Mutations in a minibinder against a COQ10 START domain protein

The target was the coenzyme Q-binding protein COQ10 START domain-containing protein from Actinophytocola, possibly a single domain of it: MTELSIWTARRSVTIAAPPRRVYQLVADIDRWPALFGAVRAVEHLGVDATGERLRLWGTVGGRTGSWLSSRAANPKRLQVRFRHESVLPPLVSLGGLWLVVPKGGGSHVELAHYFRVVDDSPAEASRLEQVIAATSGTLLASLREAAEGRWLPLAQPVEVMPA

The starting binder had three helices and 63 residues: MSDVEEDVEEEAELIRYFFGDDESVQFEILRMQYEVVKKDSDDPEFLKDSEDLFDAFLKRIRR

Computed backbone of the complex, before any changes:
């Protein structure tokens, strides 16, 4: 068995909203199509011993598609852990954590991704870190906008995929 | 078993499920969680919960 190194991509934001509200926005996956432009729809696939399995539909990097994910929310610690099941090379695995931390009357939010790449290629890991971190920054900005009471629909409604 | 020891077992199982069963990965993720809370939180009870969890994890892996 080849053991691949873990690489990280991390971004954070300060949000002027109560931590429980921020956590609830992250944890309520059914709101994600309204919250995040990259997500068009969410399909619930079931619950297992450790969490919930989902199919997310969206557009990433100009490509429209879906991907399978697993998630577990921890309301005591204001955390949501996730793993994307359908990754493409050069990714071997991709998972992460939303962490909401009380800070004054507001929140510090960390979005961390942990991933593995084929052959432990440092060049691929560096490139993926930049792409993942940029995507994370966009997600955090959208979360801040929604949490601070500026939750407006995107300029164009998110389309729901046909059943 | 204490509440914090139960929490450590649950956290370790979830990290294994989401990120793999390598103990060094478990340590890195739990350390990151604690360090973020320590750096950014001014909520004493939230901070203590994070400290207690990480300390209990360290005791578990040192056995």
């Amino acid at each position: 068995m080849t053991e691949l190194s873990i690489w990280t991509a991390r971004r954070s934001v300060t949000i002027a909203a109560p931590p429980r509200r921020v956590y609830q926005l992250v944890a309520d996956i059914d709101r994600w199509p309204a919250l995040f432009g990259a997500v068009r729809a969410v399909e619930h696939l079931g619950v297992d011993a450790t969490g919930e399995r989902l199919r997310l539909w969206g557009t990433v990097g100009g490509r429209t598609g879906s991907w399978l994910s697993s998630r577990a929310a921890n309301p005591k610690r204001l955390q949501v852990r996730f793993r994307h099941e359908s990754v493409l090379p050069p990714l071997v695995s991709l998972g992460g954590l939303w962490l909401v931390v009380p800070k004054g009357g507001g929140s510090h939010v960390e979005l961390a991704h942990y991933f593995r790449v084929v052959d432990d290629s440092p060049a691929e890991a560096s490139r993926l870190e930049q792409v993942i971190a940029a995507t994370s920054g966009t997600l955090l900005a959208s979360l801040r906008e929604a949490a601070e009471g500026r939750w407006l629909p995107l300029a164009q409604p998110v389309e729901v995929m046909p059943a | 078993m204490s509440d914090v020891e139960e929490d450590v077992e649950e956290e370790a199982e979830l990290i294994r499920y989401f990120f793999g069963d390598d103990e060094s990965v478990q340590f890195e993720i739990l350390r990151m969680q604690y360090e973020v809370v320590k750096k950014d939180s001014d909520d004493p009870e939230f901070l203590k919960d994070s400290e207690d969890l990480f300390d209990a994890f360290l005791k578990r892996i040192r056995r």

The site was a face of the target's strands and the adjoining loops. Binder helix 1 ran from the target's basic Lys76 and Arg77 toward Arg81 and Arg83. Helix 2 crossed target Tyr114, Leu97, Leu99 and His108, the following loop lay beside Pro102, and helix 3 returned to Arg77. All structures and binding outcomes described here were computed rather than measured.

Trial 1. Binder Met32 was mutated to Phe, Asp40 to Tyr and Phe46 to Leu. On the target, Met32 had touched Arg10 and Tyr114, Asp40 had bonded with Lys103 and His108, and Phe46 had rested against Arg77, Leu78, Val101 and Pro102. The variant ranked about level with the start, which remained the running best. Phe32 exchanged Tyr114 for Leu97, Glu110 and Ala112, Tyr40 kept only His108, and Leu46 only Pro102. Gains and losses may have cancelled.

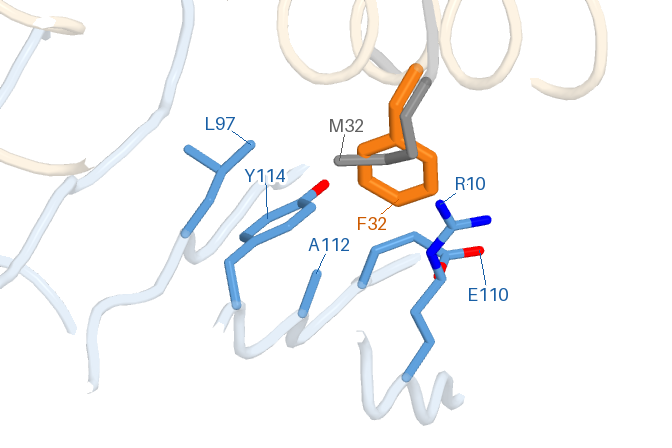
Met32 to Phe near target Arg10, Leu97, Glu110, Ala112 and Tyr114, with the old side chain gray, the new one orange and target residues blue. Only one of the repeated predictions is pictured each time, with dashes for its possible hydrogen bonds; the description keeps to bonds found in a majority of the models.

Trial 2. Phe18 in binder helix 1, which lay across target Ser70 to Ala72 and Arg81 to Arg83, was mutated to Leu. The ranking hardly moved, and the mutation was not kept. Leu18 reached only Arg81 and Arg83, but binder Leu14 and Ile15 picked up target Ala72 and Arg81, perhaps compensating for the smaller side chain.

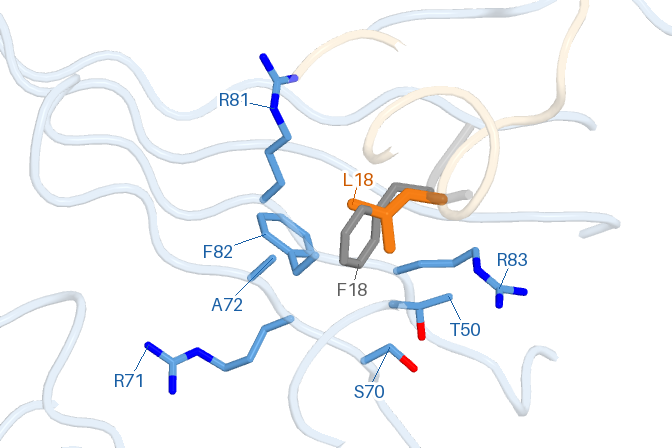
Phe18 to Leu beside target Ser70 to Ala72 and Arg81 to Arg83.

Trial 3. In binder helix 2, Ile29 was mutated to Pro, Val37 to Pro and Asp40 to Leu. Ile29 had contacted target Tyr114, Val37 had grazed Leu99 and Val101, and Asp40 had paired with Lys103 and His108. This design ranked far worse, and no reliable placement on the target emerged. Proline cannot donate a backbone hydrogen bond, so the two prolines probably disrupted the helix, although no mutation was isolated.

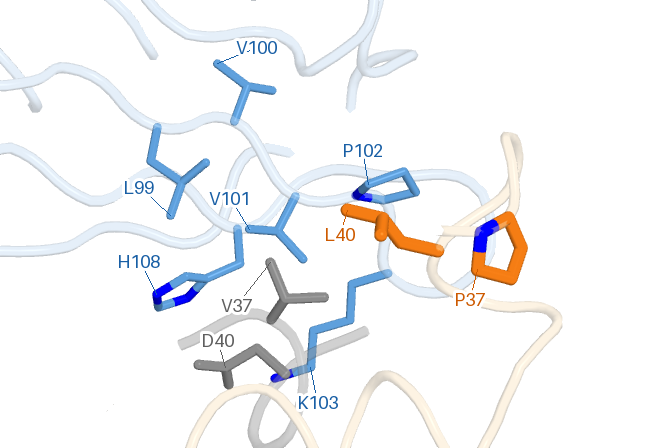
Asp40 to Leu and Val37 to Pro, overlaid on the earlier design's pose near target Leu99 to Lys103 and His108.

Trial 4. Phe46 in binder helix 3, which spanned target Arg77, Leu78, Val101 and Pro102, was mutated to Leu alone. The result ranked worse than the start. Leu46 retained Val101 and Pro102 but lost the other side of the patch, and binder Asp7 and Leu53 also stopped resting against Arg77. The larger ring seemed better suited to bridging this gap.

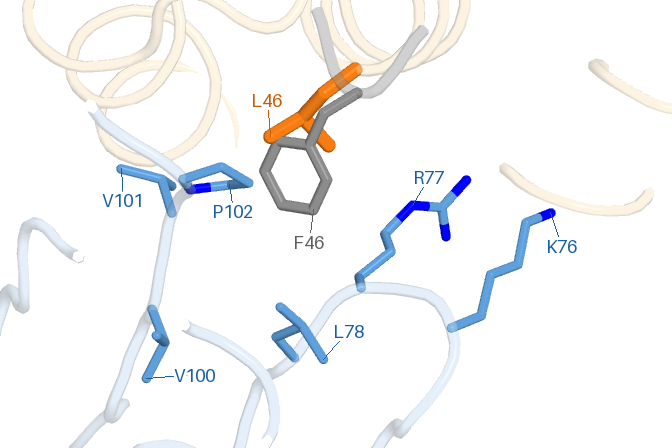
Phe46 to Leu among target Arg77, Leu78, Val101 and Pro102.

Trial 5. Binder Asp43, a loop residue lying against target Pro102, was mutated to Thr. The design ranked worse. Thr43 only brushed Pro102, and farther away binder Glu11 lost its salt bridge to target Arg77 and binder Tyr17 its hydrogen bond to Ser70. Aspartate may have helped shape the loop, but the local contacts did not explain those distant losses.

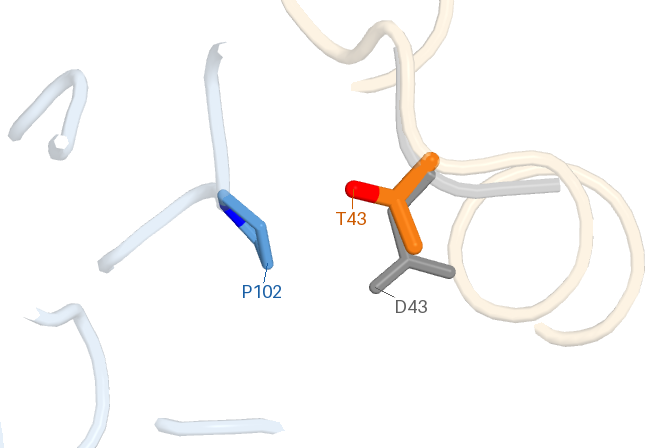
Asp43 to Thr next to target Pro102.

Trial 6. Asp7 in binder helix 1, which formed salt bridges with target Lys76 and Arg77, was mutated to Pro. It ranked below the start. Pro7 made only marginal contact with Arg77, and binder Glu11 lost its hydrogen bond to target Asn74. Removing an acid beside a basic loop, straining the helix, or both could account for the decline.

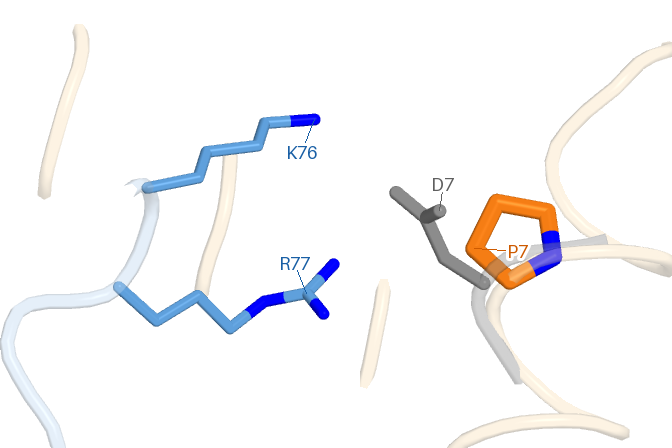
Asp7 to Pro facing target Lys76 and Arg77.

Trial 7. Binder Phe19 was mutated to Leu. It had covered target Gly95, Gly96 and Tyr114 and made a backbone hydrogen bond to Arg116. The ranking was essentially unchanged, so the start was retained. Leu19 preserved these contacts except for Gly96, suggesting that a smaller hydrophobic residue could cover enough of this surface.

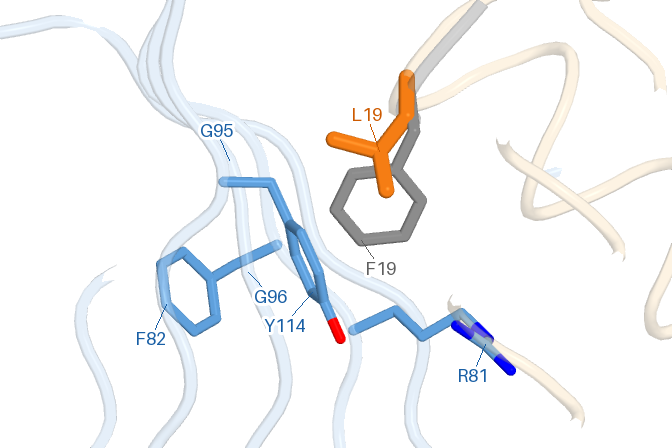
Phe19 to Leu over target Gly95, Gly96 and Tyr114.

Trial 8. Binder Phe18 was mutated to Tyr, Val36 to Ile and Asp40 to Pro. Phe18 had occupied the patch around target Ala72 and Arg81, Val36 had touched Leu99 and Glu110, and Asp40 had engaged Lys103 and His108. The combination ranked far worse and could not be placed on the target with confidence. Proline at the end of helix 2 was a plausible cause, but the three effects could not be separated.

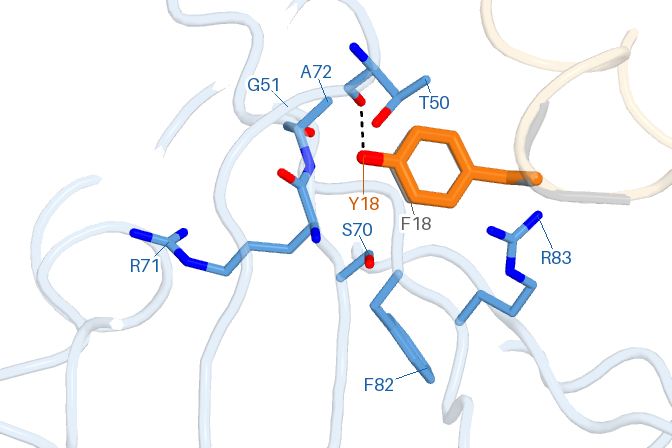
Phe18 to Tyr with target Thr50, Ser70 to Ala72, Phe82 and Arg83.

Trial 9. Binder Phe18, set between target Ser70 to Ala72 and Arg81 to Arg83, was mutated to Tyr alone. This variant ranked better and became the running best. Tyr18 kept the ring's contacts and added hydrogen bonds to the backbone of target Thr50, Arg71 and Ala72, while binder Tyr17 switched from target Ser70 to Arg53. The hydroxyl probably helped by reaching backbone groups that neither Phe nor Leu could bond with. Tyr18 alone was therefore not the problem in trial 8.

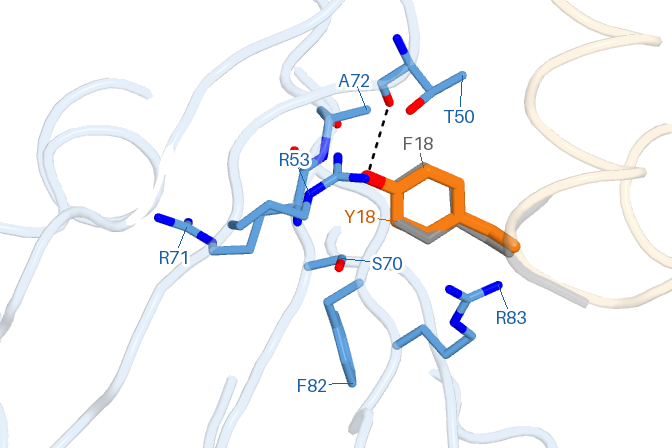
Phe18 to Tyr near target Thr50, Arg53, Arg71 and Ala72.

Trial 10. In the Tyr18 design, binder Ile29, which leaned on target Tyr114 from helix 2, was mutated to Val. The variant ranked worse than the running best. Val29 still touched Tyr114, and binder Tyr17 lost its packing against target Arg53. The shorter side chain may have fitted less snugly, though the contacts offered little explanation.

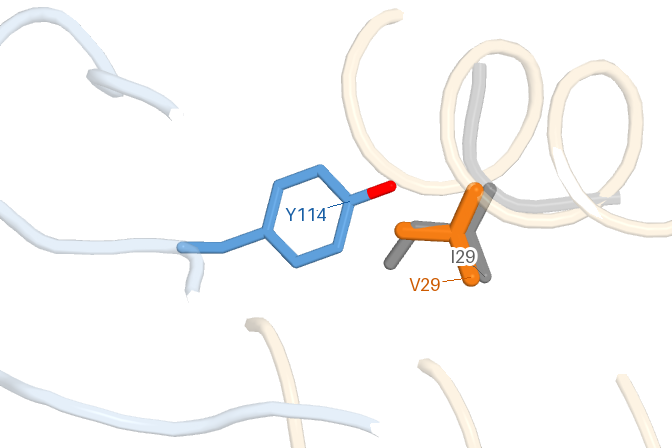
Ile29 to Val against target Tyr114.

Trial 11. Binder Asp40 was mutated to Tyr alone. It had formed a salt bridge with target Lys103 and had both touched and hydrogen-bonded to His108. The design ranked better, and Tyr40 was carried forward with Tyr18. Tyr40 lay against His108 and made neither polar bond. Exposed salt bridges often contribute little, so broader contact from a ring may have outweighed the loss. In trial 1, Leu46 could have masked this benefit.

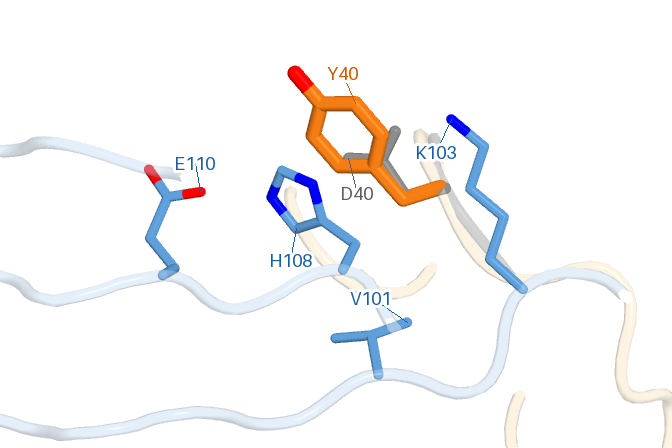
Asp40 to Tyr beside target Lys103 and His108.

Trial 12. Binder Tyr17 was mutated to Lys, Ile29 to Val and Met32 to Phe. Tyr17 had contacted target Thr50, Arg53 and Arg83, Ile29 had touched Tyr114, and Met32 now touched only Arg10. Together they ranked worse. Lys17 gave up Arg53 but gained a salt bridge to target Asp48 and a hydrogen bond to Thr50. Val29 stayed on Tyr114, and Phe32 added Leu97, Glu110 and Ala112. Val29, already unfavorable alone, may have contributed to the decline.

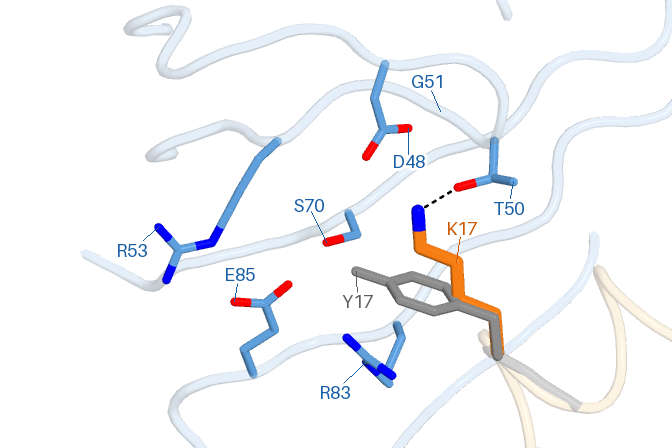
Tyr17 to Lys among target Asp48, Thr50, Arg53 and Arg83.

Trial 13. Binder Glu11 was mutated to Lys, Phe46 to Met and Asp49 to Gln. Glu11 had bonded with target Asn74, Arg77 and Arg81, Phe46 had bridged Arg77 and Leu78 to Val101 and Pro102, and Asp49 had paired with Lys76 and Arg77. The variant ranked far below the running best. Lys11 merely lay against Arg77, Gln49 scarcely reached it, and Met46 kept only Val101 and Pro102. Losing two acids and adding a positive charge beside a basic patch probably hurt, as may the loss of the ring.

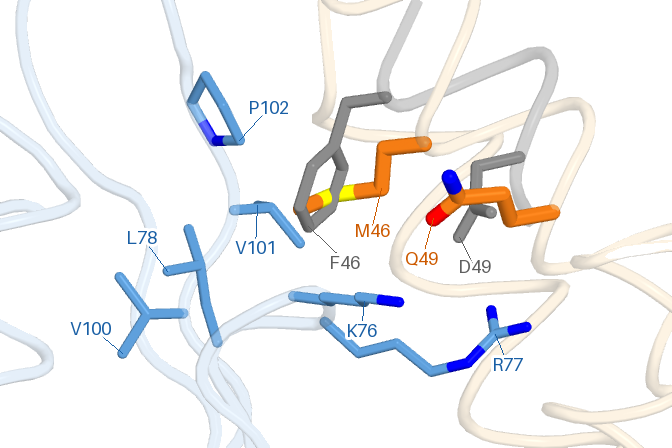
Phe46 to Met and Asp49 to Gln near target Lys76, Arg77, Leu78, Val101 and Pro102.

Trial 14. Binder Tyr18 was mutated to His, Ser41 to Thr and Leu53 to Ala. Tyr18 had bonded to the backbone of target Thr50, Arg71 and Ala72, Ser41 to that of Pro102, and Leu53 had rested on Arg77. A worse ranking followed. Thr41 preserved its bond, but His18 retained only its contact with Arg81 to Arg83, and Ala53 nearly lost Arg77. Either of these shorter side chains could have been responsible.

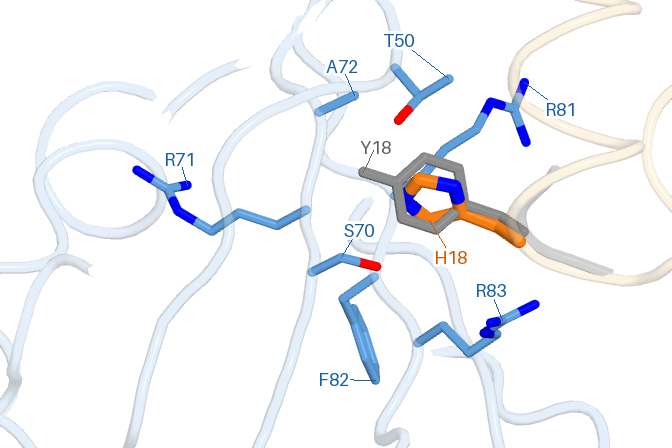
Tyr18 to His with target Thr50, Ser70 to Ala72 and Arg81 to Arg83.

Trial 15. Binder Tyr17 was mutated to Phe, Tyr40 to Phe and Asp42 to Asn. Tyr17 had hydrogen-bonded to target Arg53, Tyr40 had touched His108, and Asp42 had lain against Lys103 while bonding to the Gly104 backbone. These conservative mutations ranked worse. Phe17 lost Arg53 and Asn42 lost Lys103, while Phe40 stayed on His108. The missing hydroxyls or the missing charge near Lys103 may have mattered, but none was tested alone.

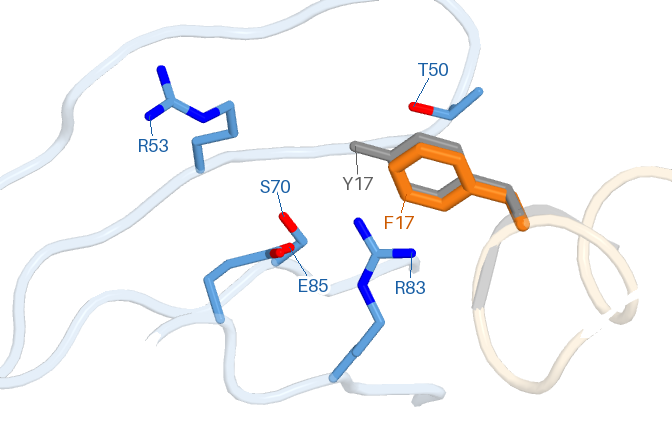
Tyr17 to Phe near target Thr50, Arg53 and Arg83.

Trial 16. Binder Tyr17 was mutated to Lys, Tyr40 to His and Ser41 to Ala. The original residues had met, respectively, target Thr50, Arg53 and Arg83, the His108 side chain, and the Pro102 backbone. The variant ranked about the same as the running best and was not adopted. Lys17 touched only Thr50 and Ala41 lost its hydrogen bond, but His40 bonded to Lys103 and His108, possibly offsetting the losses. Tyr17 and Ser41 thus appeared replaceable in this combination.

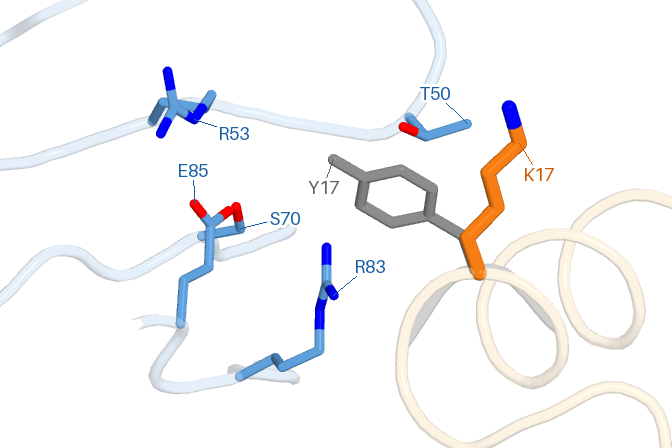
Tyr17 to Lys beside target Thr50, Arg53 and Arg83.

Trial 17. Binder Asp21, a loop residue with no persistent target contact, was mutated to Lys. No real change in rank resulted, and Asp21 stayed. Lys21 also remained clear of the target, which probably explained why the charge reversal was tolerated. Binder Tyr17 lost its hydrogen bond to target Arg53 without evident cost.

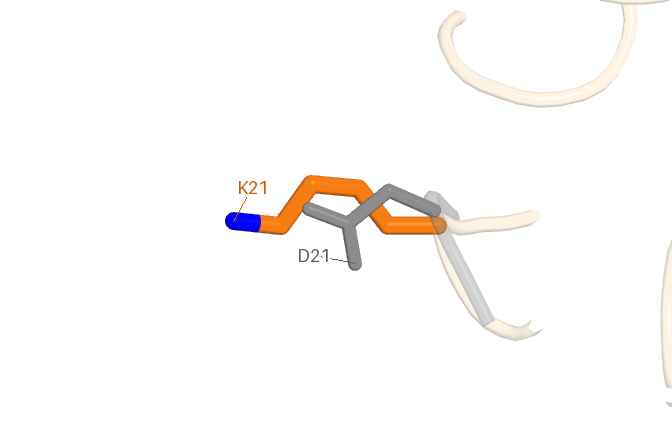
Asp21 to Lys, with no target residue close enough to be drawn.

Trial 18. Binder Asp3 was mutated to Lys, Glu28 to Met and Met32 to Phe. Asp3 and Glu28 had made no lasting target contact, and Met32 had touched target Arg10. The design ranked better, and all three mutations were kept. Lys3 stayed away from the target, Met28 reached Ile6 and Tyr114, and Phe32 contacted Arg10, Leu97, Glu110 and Ala112. The wider hydrophobic face of helix 2 was a likely reason, but no single mutation could be credited, and Phe32 had also appeared in variants that ranked level or worse.

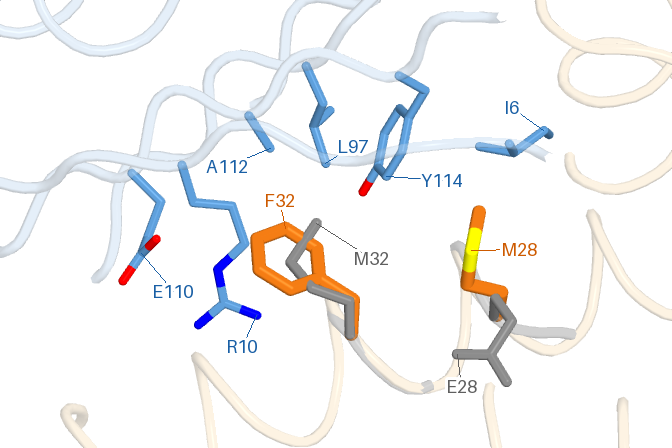
Met32 to Phe and Glu28 to Met against target Ile6, Arg10, Leu97, Glu110, Ala112 and Tyr114.

The best design overall carried Asp3 to Lys, Phe18 to Tyr, Glu28 to Met, Met32 to Phe and Asp40 to Tyr. It ranked far better than the start, and its interface was predicted with confidence. Its sequence was: MSKVEEDVEEEAELIRYYFGDDESVQFMILRFQYEVVKKYSDDPEFLKDSEDLFDAFLKRIRR

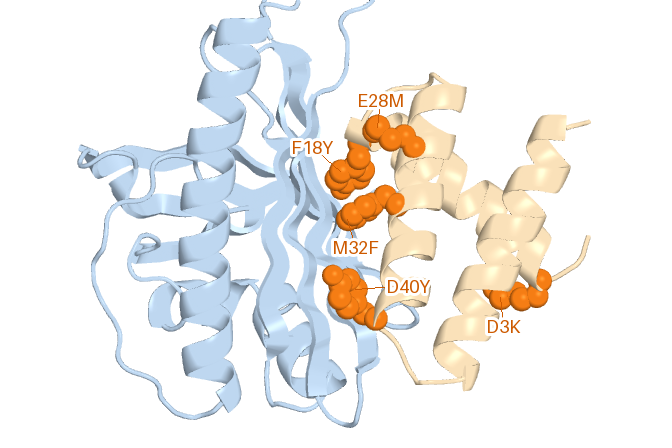
The final complex, with the target pale blue, the binder pale orange and side chains that differ from the start as orange spheres.

The predictions favored a binder that combined aromatic coverage of the strands with acids facing the basic loop. The clearest single gains came from Tyr at binder position 18, bonding to the backbone of target Thr50, Arg71 and Ala72, and Tyr at position 40, against His108. Phe was preferred to Leu at position 46, where it spanned target Leu78 and Pro102, and Ile to Val at position 29, on Tyr114. Met28 and Phe32 extended the hydrophobic contact but were favored only as part of a group. Acids at binder positions 7, 11 and 49 suited target Lys76, Arg77 and Arg81, although none was tested by a simple charge change alone. Asp was preferred to Thr at position 43, whereas position 19 accepted Leu and position 21 accepted Lys.

The predictions argued against proline in the contacting helices, against replacing the acids near target Arg77 with neutral or positive residues, and against shortening the side chains at binder positions 29 and 46.